User: I have a nanobody modelled against a STAS/SEC14 domain-containing protein from Anaerolineae. Which surface of the target does it cover, and what holds it there?
Target sequence: MSVSDLKRQWGLTFYVRSDGTDMYIFEDTRSDTINAWSQIAIQRDLAAAADNRHMVCLYDLRGCSVSPYAVLQGHETIQQTPPNVRQSIAVLIDDNGILRAMQSIIRRLTKPNLQQTILLFTDPANAELWLNQRRIEMDS
Starting nanobody: QVQLQESGGGLVQAGGSLRLSCAVSGITVSLAFMYWYRQAPGKQRELVAIIDRDGYAAYADSAKGRFTISRDNTKNTVYLQMDNLKPEDTAVYYCNASRGGAQYWGQGTQVTVSS

Structure prediction before any mutation:
Amino acid sequence: MSVSDLKRQWGLTFYVRSDGTDMYIFEDTRSDTINAWSQIAIQRDLAAAADNRHMVCLYDLRGCSVSPYAVLQGHETIQQTPPNVRQSIAVLIDDNGILRAMQSIIRRLTKPNLQQTILLFTDPANAELWLNQRRIEMDS
Amino acid sequence: QVQLQESGGGLVQAGGSLRLSCAVSGITVSLAFMYWYRQAPGKQRELVAIIDRDGYAAYADSAKGRFTISRDNTKNTVYLQMDNLKPEDTAVYYCNASRGGAQYWGQGTQVTVSS
């Protein structure tokens, strides 16, 4: 299992967990925090493309208001993922009753022409189970 | 009112061990992001370790394999076990808590590693 740098910039903390998961913790979704995330995410995508590696990511947005900037920049950053990168991204949000609507929008916007799957969760245990299943299915 | 109190620093010979404690009041450590930082004389403060709300830990490259962050929720306390200490680890070590967009800092504890 590889070890990577722990980084904290603005309201973003990034690290790779011992199980290989790219972990992103958001304290807020202000533009500086989202820009820091975008820069790290693009670099991680490029590294995974070079290694032909399945990426498993967990984004912790619990306790945050999701800004319009975060939605726009999130979409644009994810669209920059190289086409040969296999990605499984679990997003943790608070349970506020909009989960199904958000999942439908995300599914439509991220259709898997890049082997990229993004799902939202309000329960951390369900996110972990899904990511583990994705490791089993997608690791080669 | 949120308070963080570090303890456990001191003078130790190279190759030795120390355990730092961060006792926290006013917030619950398992609901916050808890960090250790250090600052050596004449250097910028640097991030050493995190323990996240789900209990996963991560470390800066300089600490990996030698330092262990942990949490005791019943004592509302975070620890940094430091093994195989080197003179380069000499610094003031700070506990930091982040919750709800606010950050809280302790006053620091000095760690000095003699060669």
């Amino acid at each position: 299992m590889s070890v990577s740098d722990l980084k904290r910039q603005w309201g973003l903390t990034f690290y790779v967990r011992s199980d290989g998961t790219d972990m992103y913790i958001f304290e807020d979704t202000r533009s500086d925090t989202i820009n820091a995330w975008s820069q790290i995410a693009i670099q991680r995508d490029l590294a995974a493309a070079a290694d032909n590696r399945h990426m498993v990511c967990l984004y912790d947005l619990r306790g945050c208001s999701v800004s319009p900037y975060a939605v726009l920049q999130g979409h644009e950053t994810i669209q920059q993922t190289p086409p040969n990168v296999r990605q499984s991204i679990a997003v943790l949000i608070d349970d506020n009753g909009i989960l199904r609507a958000m999942q439908s929008i995300i599914r439509r916007l991220t259709k898997p022409n890049l082997q990229q799957t993004i799902l939202l969760f309000t329960d951390p245990a369900n996110a972990e189970l899904w990511l583990n299943q994705r490791r089993i299915e997608m690791d080669s | 009112q949120v308070q963080l109190q570090e303890s456990g620093g001191g003078l130790v010979q190279a190759g030795g061990s120390l355990r730092l404690s961060c006792a926290v009041s006013g917030i619950t450590v398992s609901l916050a992001f808890m960090y250790w930082y250090r600052q050596a004389p004449g250097k910028q403060r640097e991030l050493v370790a995190i323990i996240d709300r789900d209990g996963y830990a991560a470390y800066a490259d300089s600490a990996k394999g030698r330092f262990t962050i942990s949490r005791d929720n019943t004592k509302n306390t975070v620890y940094l076990q430091m093994d195989n200490l080197k003179p380069e680890d000499t610094a003031v070590y700070y506990c930091n808590a982040s919750r709800g967009g606010a950050q809280y800092w302790g006053q620091g504890t000095q760690v000095t590693v003699s060669s």

Expert: It covers a face built mostly from strands, with R8, T13, Y15, R17, I25 and D60 of the target exposed, and loops at the edge adding L6, E27 and R62. The patch is mixed: greasy at L6, Y15 and I25, basic at R8, R17 and R62, acidic at E27 and D60. All three of the nanobody's CDRs take part. In CDR1, F33 sits on the target's I25 and Y35 meets R8 and T13. In CDR2, D52 hydrogen-bonds to Y15, R53 forms a salt bridge with D60, D54 forms one with R62, Y56 lies on R17 and A58 rests on Y15. In CDR3, N96 and S98 hydrogen-bond to R8 and E27. Both chains are numbered sequentially. The binding verdicts here come from scoring interfaces in predicted structures, so nothing is measured.

User: Start with CDR3, where S98 hydrogen-bonds to the target's E27. How is predicted binding affected by S98K?

Expert: It isn't, really; the mutant is predicted to bind about as well as the parent, which stays as it is. K98 lies against the target's I25 and E27 instead of making the serine's hydrogen bond. Elsewhere, Y35 and Y37 lose their contacts with R8 and T13, while D54 gains a salt bridge with R17 and R53 reaches P124. These gains and losses may roughly cancel.

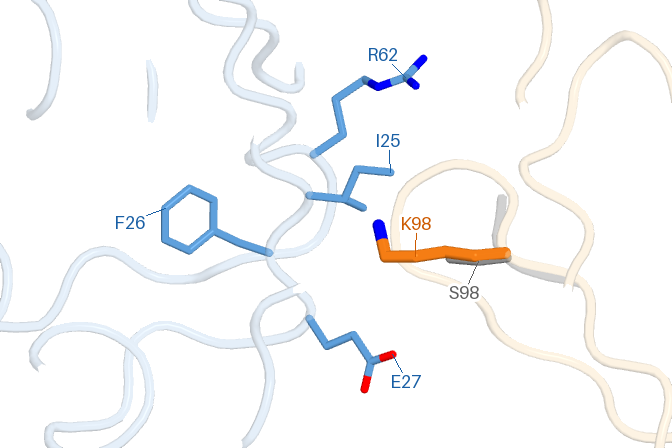
Close-up of S98K, with the old side chain in gray, the new one in orange and target residues I25, F26, E27 and R62 in blue. Dashes in these pictures mark polar contacts in a single prediction; the discussion ignores those that don't recur across predictions.

User: Now CDR2. R53 pairs with the target's D60, though it also sits near the like-charged R62. Is the binder improved by R53S?

Expert: It appears not; predicted binding worsens greatly, and the parent is kept. The model no longer places the mutant reliably, so there are no new contacts to compare. A likely reason is that serine, short and uncharged, cannot replace arginine's salt bridge with D60.

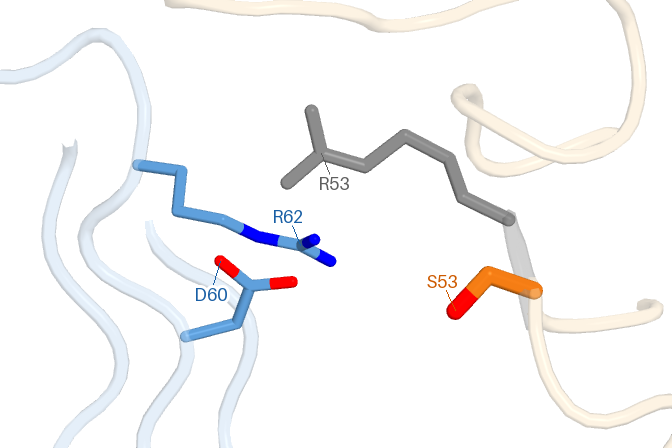
Close-up of R53S, with target residues D60 and R62.

User: A58, also in CDR2, rests on the target's Y15. Does A58V compromise recognition of the target?

Expert: Yes, predicted recognition is badly compromised, and the parent stands. Valine is greasy, as alanine is, but bulkier. Again the model settles on no dependable placement, so the contacts can't show what fails. The extra bulk may simply not fit beside Y15.

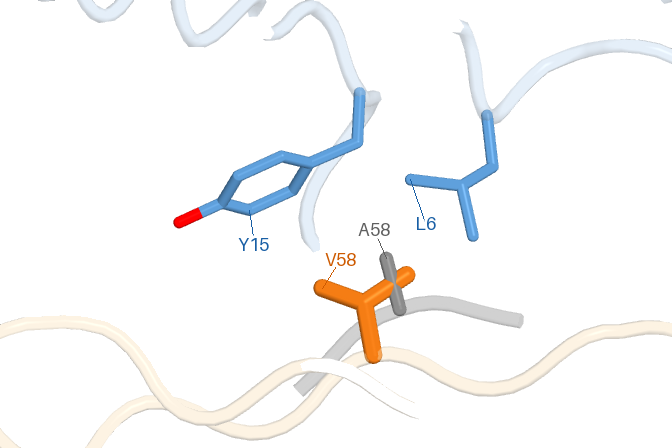
Close-up of A58V, with target residues L6 and Y15.

User: Next, a double mutant: F33N in CDR1, where the phenylalanine covers the target's I25, and Y56E in CDR2, where the tyrosine lies on R17. How is predicted binding affected by the pair?

Expert: Positively, and by a large margin, so both substitutions are carried into a new parent. N33 makes only slight contact with the target's I25 and E27, less than the phenylalanine did. E56 still lies against R17, and now brings a negative charge to a positive one, which plausibly helps. The two substitutions are not tested apart, so neither can claim the gain.

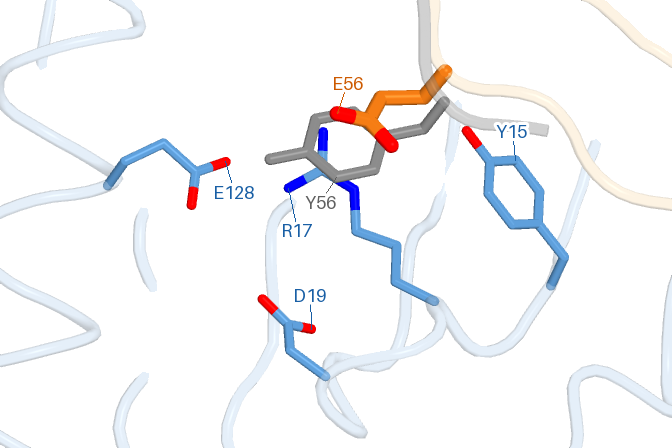
Close-up of Y56E, with target residues Y15, R17, D19 and E128.

User: In this parent, R53 bridges to the target's D60, lies along R62 and hydrogen-bonds to R62's backbone. Is the binder improved by R53G?

Expert: It appears not; predicted binding worsens, though less drastically than in the serine mutant of the earlier parent. G53 has no side chain and keeps no steady contact with the target. The neighboring D54 also loses its salt bridge with R62. D54 now lies against R17, and E56 hydrogen-bonds to the backbone of S18, but these gains apparently don't make up for the lost charge pairing. The parent stays.

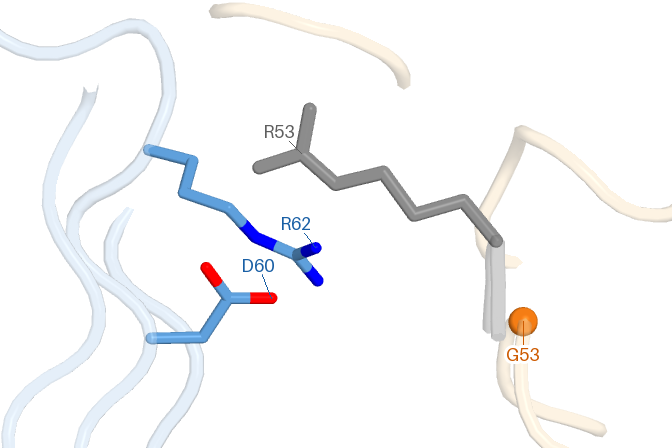
Close-up of R53G, with target residues D60 and R62.

User: Two CDR2 substitutions together: D54M, replacing the acid that pairs with the target's R62, and A58F, putting a large ring over Y15. Do they compromise recognition?

Expert: Yes, predicted recognition is compromised, and the parent is retained. M54 gives up the salt bridge and lies on the target's M23. F58 touches far more than alanine did: M1, S2, V3, L6 and Y15. But the whole binder shifts, and the hydrogen bonds from Y35 to T13 and from N96 to R8 disappear. More greasy contact seems not to repay those polar losses, though the pair can't show which substitution does the harm.

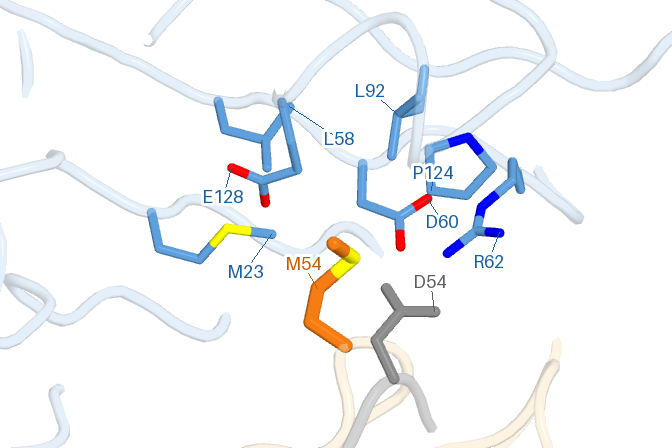
Close-up of D54M, with target residues M23, L58, D60, R62, L92, P124 and E128.

User: R99 in CDR3 has no steady contact with the target. How is predicted binding affected by R99L?

Expert: Positively; the gain is clear, and L99 joins N33 and E56 in the new parent. Yet leucine has no steady contact with the target either, and no other contact changes. The contacts don't explain this improvement.

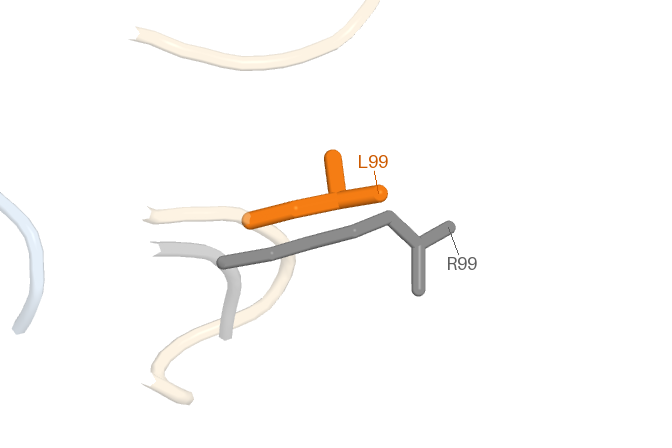
Close-up of R99L, with no target residue close enough to be drawn.

User: Another pair: Y35F in CDR1, which removes the hydroxyl from a tyrosine that touches the target's R8 and T13, and S98P in CDR3, beside E27. Is the binder improved by them?

Expert: It appears not; the prediction is essentially unchanged, so the parent stays. F35 still lies against R8 and T13 but loses the hydrogen bond to T13. P98 still touches E27, also without its hydrogen bond. Q103 gains one to R8. The retained ring contact may be what matters most at position 35, with the hydroxyl adding little.

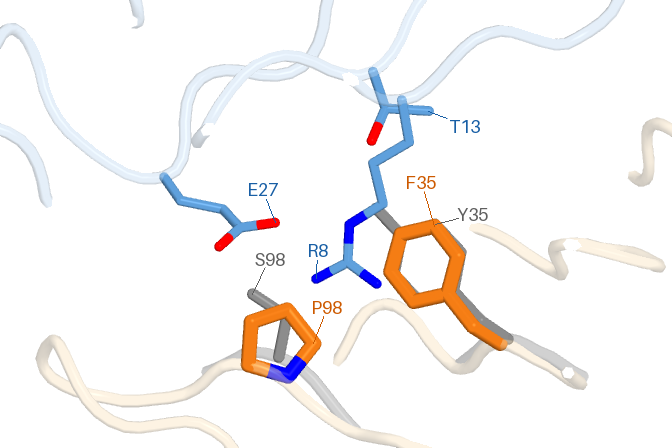
Close-up of Y35F and S98P, with target residues R8, T13 and E27.

User: D52 in CDR2 hydrogen-bonds to the target's Y15. Does D52W compromise recognition?

Expert: Yes, severely, according to the prediction, and the parent is kept. Tryptophan swaps a compact acid for a large aromatic side chain, and the model finds no trustworthy placement for the mutant. The size of that change is a plausible cause, but without a reliable pose it stays a guess.

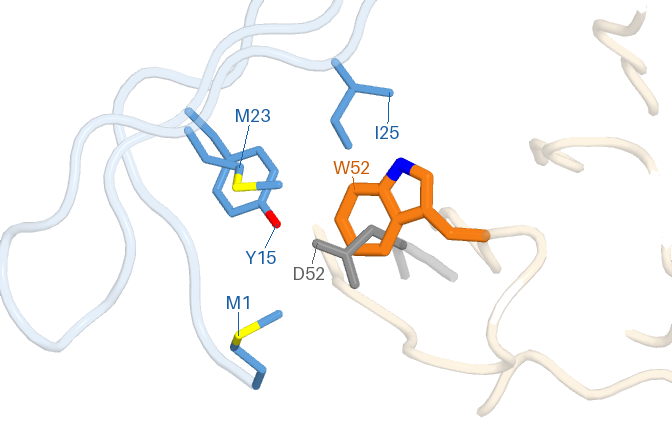
Close-up of D52W, with target residues M1, Y15, M23 and I25.

User: Back to position 35, with a smaller greasy residue. How is predicted binding affected by Y35V?

Expert: Negatively, and heavily; the parent remains. V35 only grazes the target's R8 and no longer reaches T13. L47 moves onto R8, D52 onto Y15, and E56 hydrogen-bonds to S18, but none of this rescues the mutant. Valine is greasy but has no ring, and is probably too small to cover what tyrosine covers.

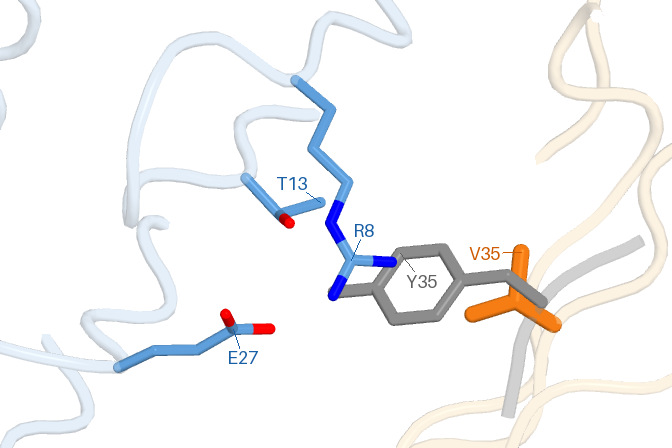
Close-up of Y35V, with target residues R8, T13 and E27.

User: At position 58, serine is closer in size to alanine. Is the binder improved by A58S?

Expert: It appears not; nothing much changes in the prediction, and the parent stays. S58 rests on the target's Y15 just as A58 does. Serine adds only a hydroxyl, so it probably fits the same small space.

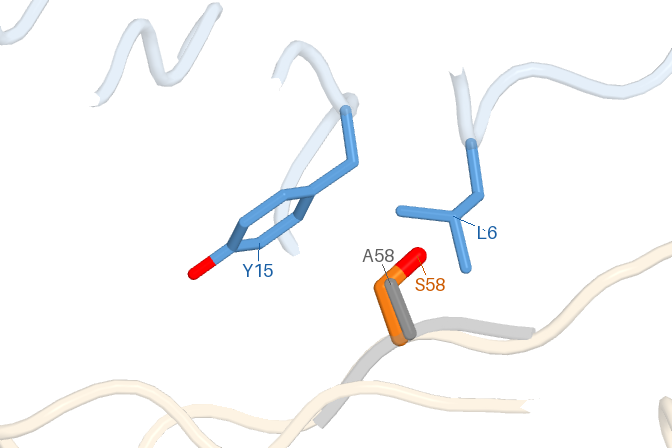
Close-up of A58S, with target residues L6 and Y15.

User: R53K keeps the positive charge near the target's D60 and R62. Does it compromise recognition?

Expert: Yes, predicted recognition is weaker, and the parent is kept. K53 still lies along R62, with the two like charges close together, but its salt bridge with D60 is gone. Charge alone seems not to be enough here; arginine's longer, broader head group may suit D60 better.

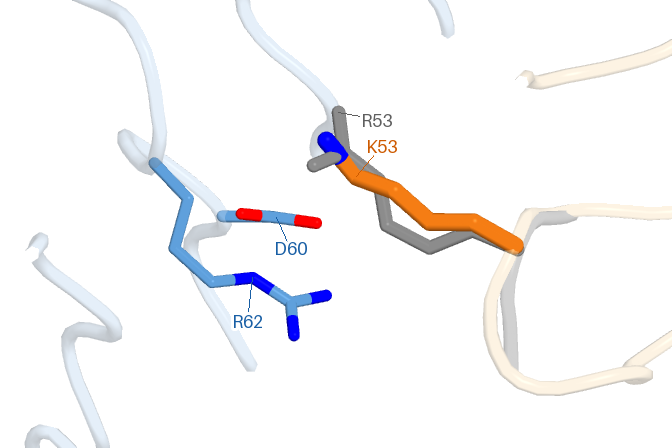
Close-up of R53K, with target residues D60 and R62.

User: E56 lies against the target's R17. How is predicted binding affected by the shorter acid, E56D?

Expert: It isn't, really; mutant and parent come out about level, so the parent stays. D56 forms a salt bridge with R17, and D52 now touches I25. Both acids put a negative charge beside R17, which may be why they are interchangeable.

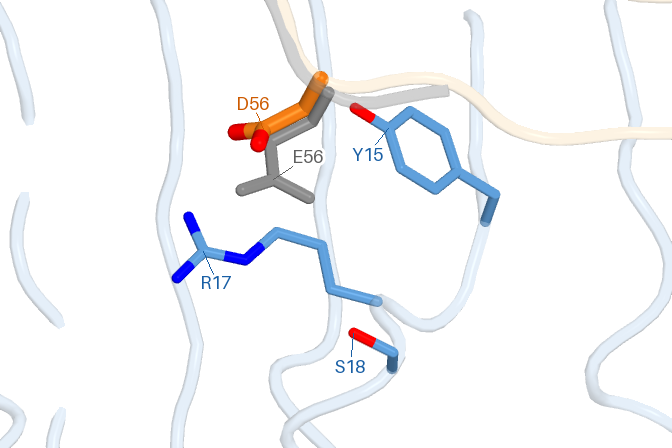
Close-up of E56D, with target residues Y15, R17 and S18.

User: Now Y35D, an acid facing the target's R8, together with Y59F in CDR2, where the tyrosine only brushes L6. Is the binder improved?

Expert: It appears not; predicted binding worsens greatly, and the parent holds. No dependable placement emerges. D35 could in principle attract R8, but it lacks the ring that covers R8 and T13, which is the likelier problem. Y59F comes along untested on its own.

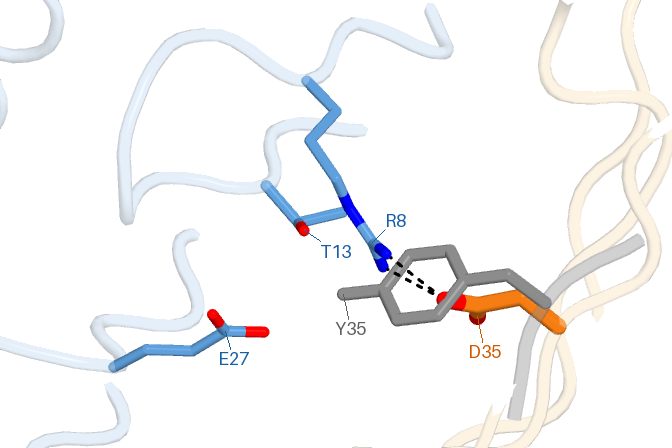
Close-up of Y35D, with target residues R8, T13 and E27.

User: And Y35Q with A58L, a polar chain at 35 and a larger greasy one beside the target's Y15?

Expert: Predicted recognition is severely compromised, and the parent stays. The model can't place this mutant with confidence either. Glutamine has no ring and leucine is much bulkier than alanine, so either could be at fault; the pair doesn't separate them.

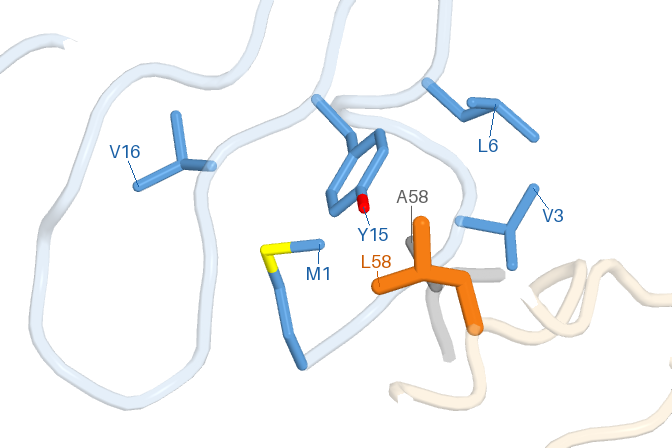
Close-up of A58L, with target residues M1, V3, L6, Y15 and V16.

User: D52R reverses the charge beside the target's Y15, and G101L enlarges a CDR3 residue that barely meets E27. How is predicted binding affected?

Expert: Negatively, by a wide margin; the parent is unchanged. R52 gains a salt bridge with D60 and touches I25, but sits near the like-charged R62 and loses the hydrogen bond to Y15. L101 lies on D28. Meanwhile Y35 leaves T13, I50 leaves Y15 and E56 leaves R17. One new salt bridge seems not to offset that disruption, whichever substitution causes it.

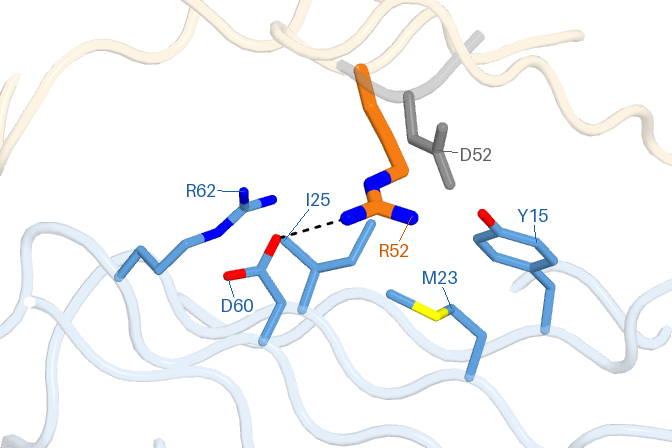
Close-up of D52R, with target residues Y15, M23, I25, D60 and R62.

User: So which design comes out best?

Expert: The parent carrying F33N, Y56E and R99L, which is predicted to bind far better than the starting nanobody.
Best design: QVQLQESGGGLVQAGGSLRLSCAVSGITVSLANMYWYRQAPGKQRELVAIIDRDGEAAYADSAKGRFTISRDNTKNTVYLQMDNLKPEDTAVYYCNASLGGAQYWGQGTQVTVSS

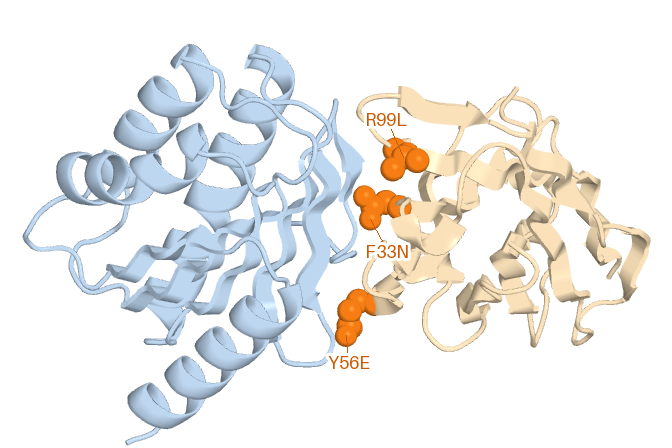
The whole complex, with the target in pale blue, the binder in pale orange and the side chains that differ from the start as orange spheres.

User: What does this target want from a binder?

Expert: The predictions favor an aromatic residue at 35, lying over the target's R8 and T13. Tyrosine serves, and phenylalanine holds level when paired with S98P; valine fails alone, and aspartate and glutamine fail in pairs. At 53 they favor arginine for D60, since serine, glycine and lysine all do worse. Position 58 wants something small against Y15: alanine or serine, not valine, with phenylalanine and leucine also faring badly in pairs. Keep aspartate at 52, where tryptophan does badly and arginine does too, though alongside G101L.

An acid at 56 suits R17, with glutamate and aspartate equivalent, but its first gain came jointly with N33. Position 98 looks tolerant. D54's pairing with R62 is worth keeping as a precaution, since its only replacement came with A58F. Leucine at 99 is favored for reasons the contacts don't show. Above all, avoid trading the charge pairs and the ring at 35 for extra greasy bulk.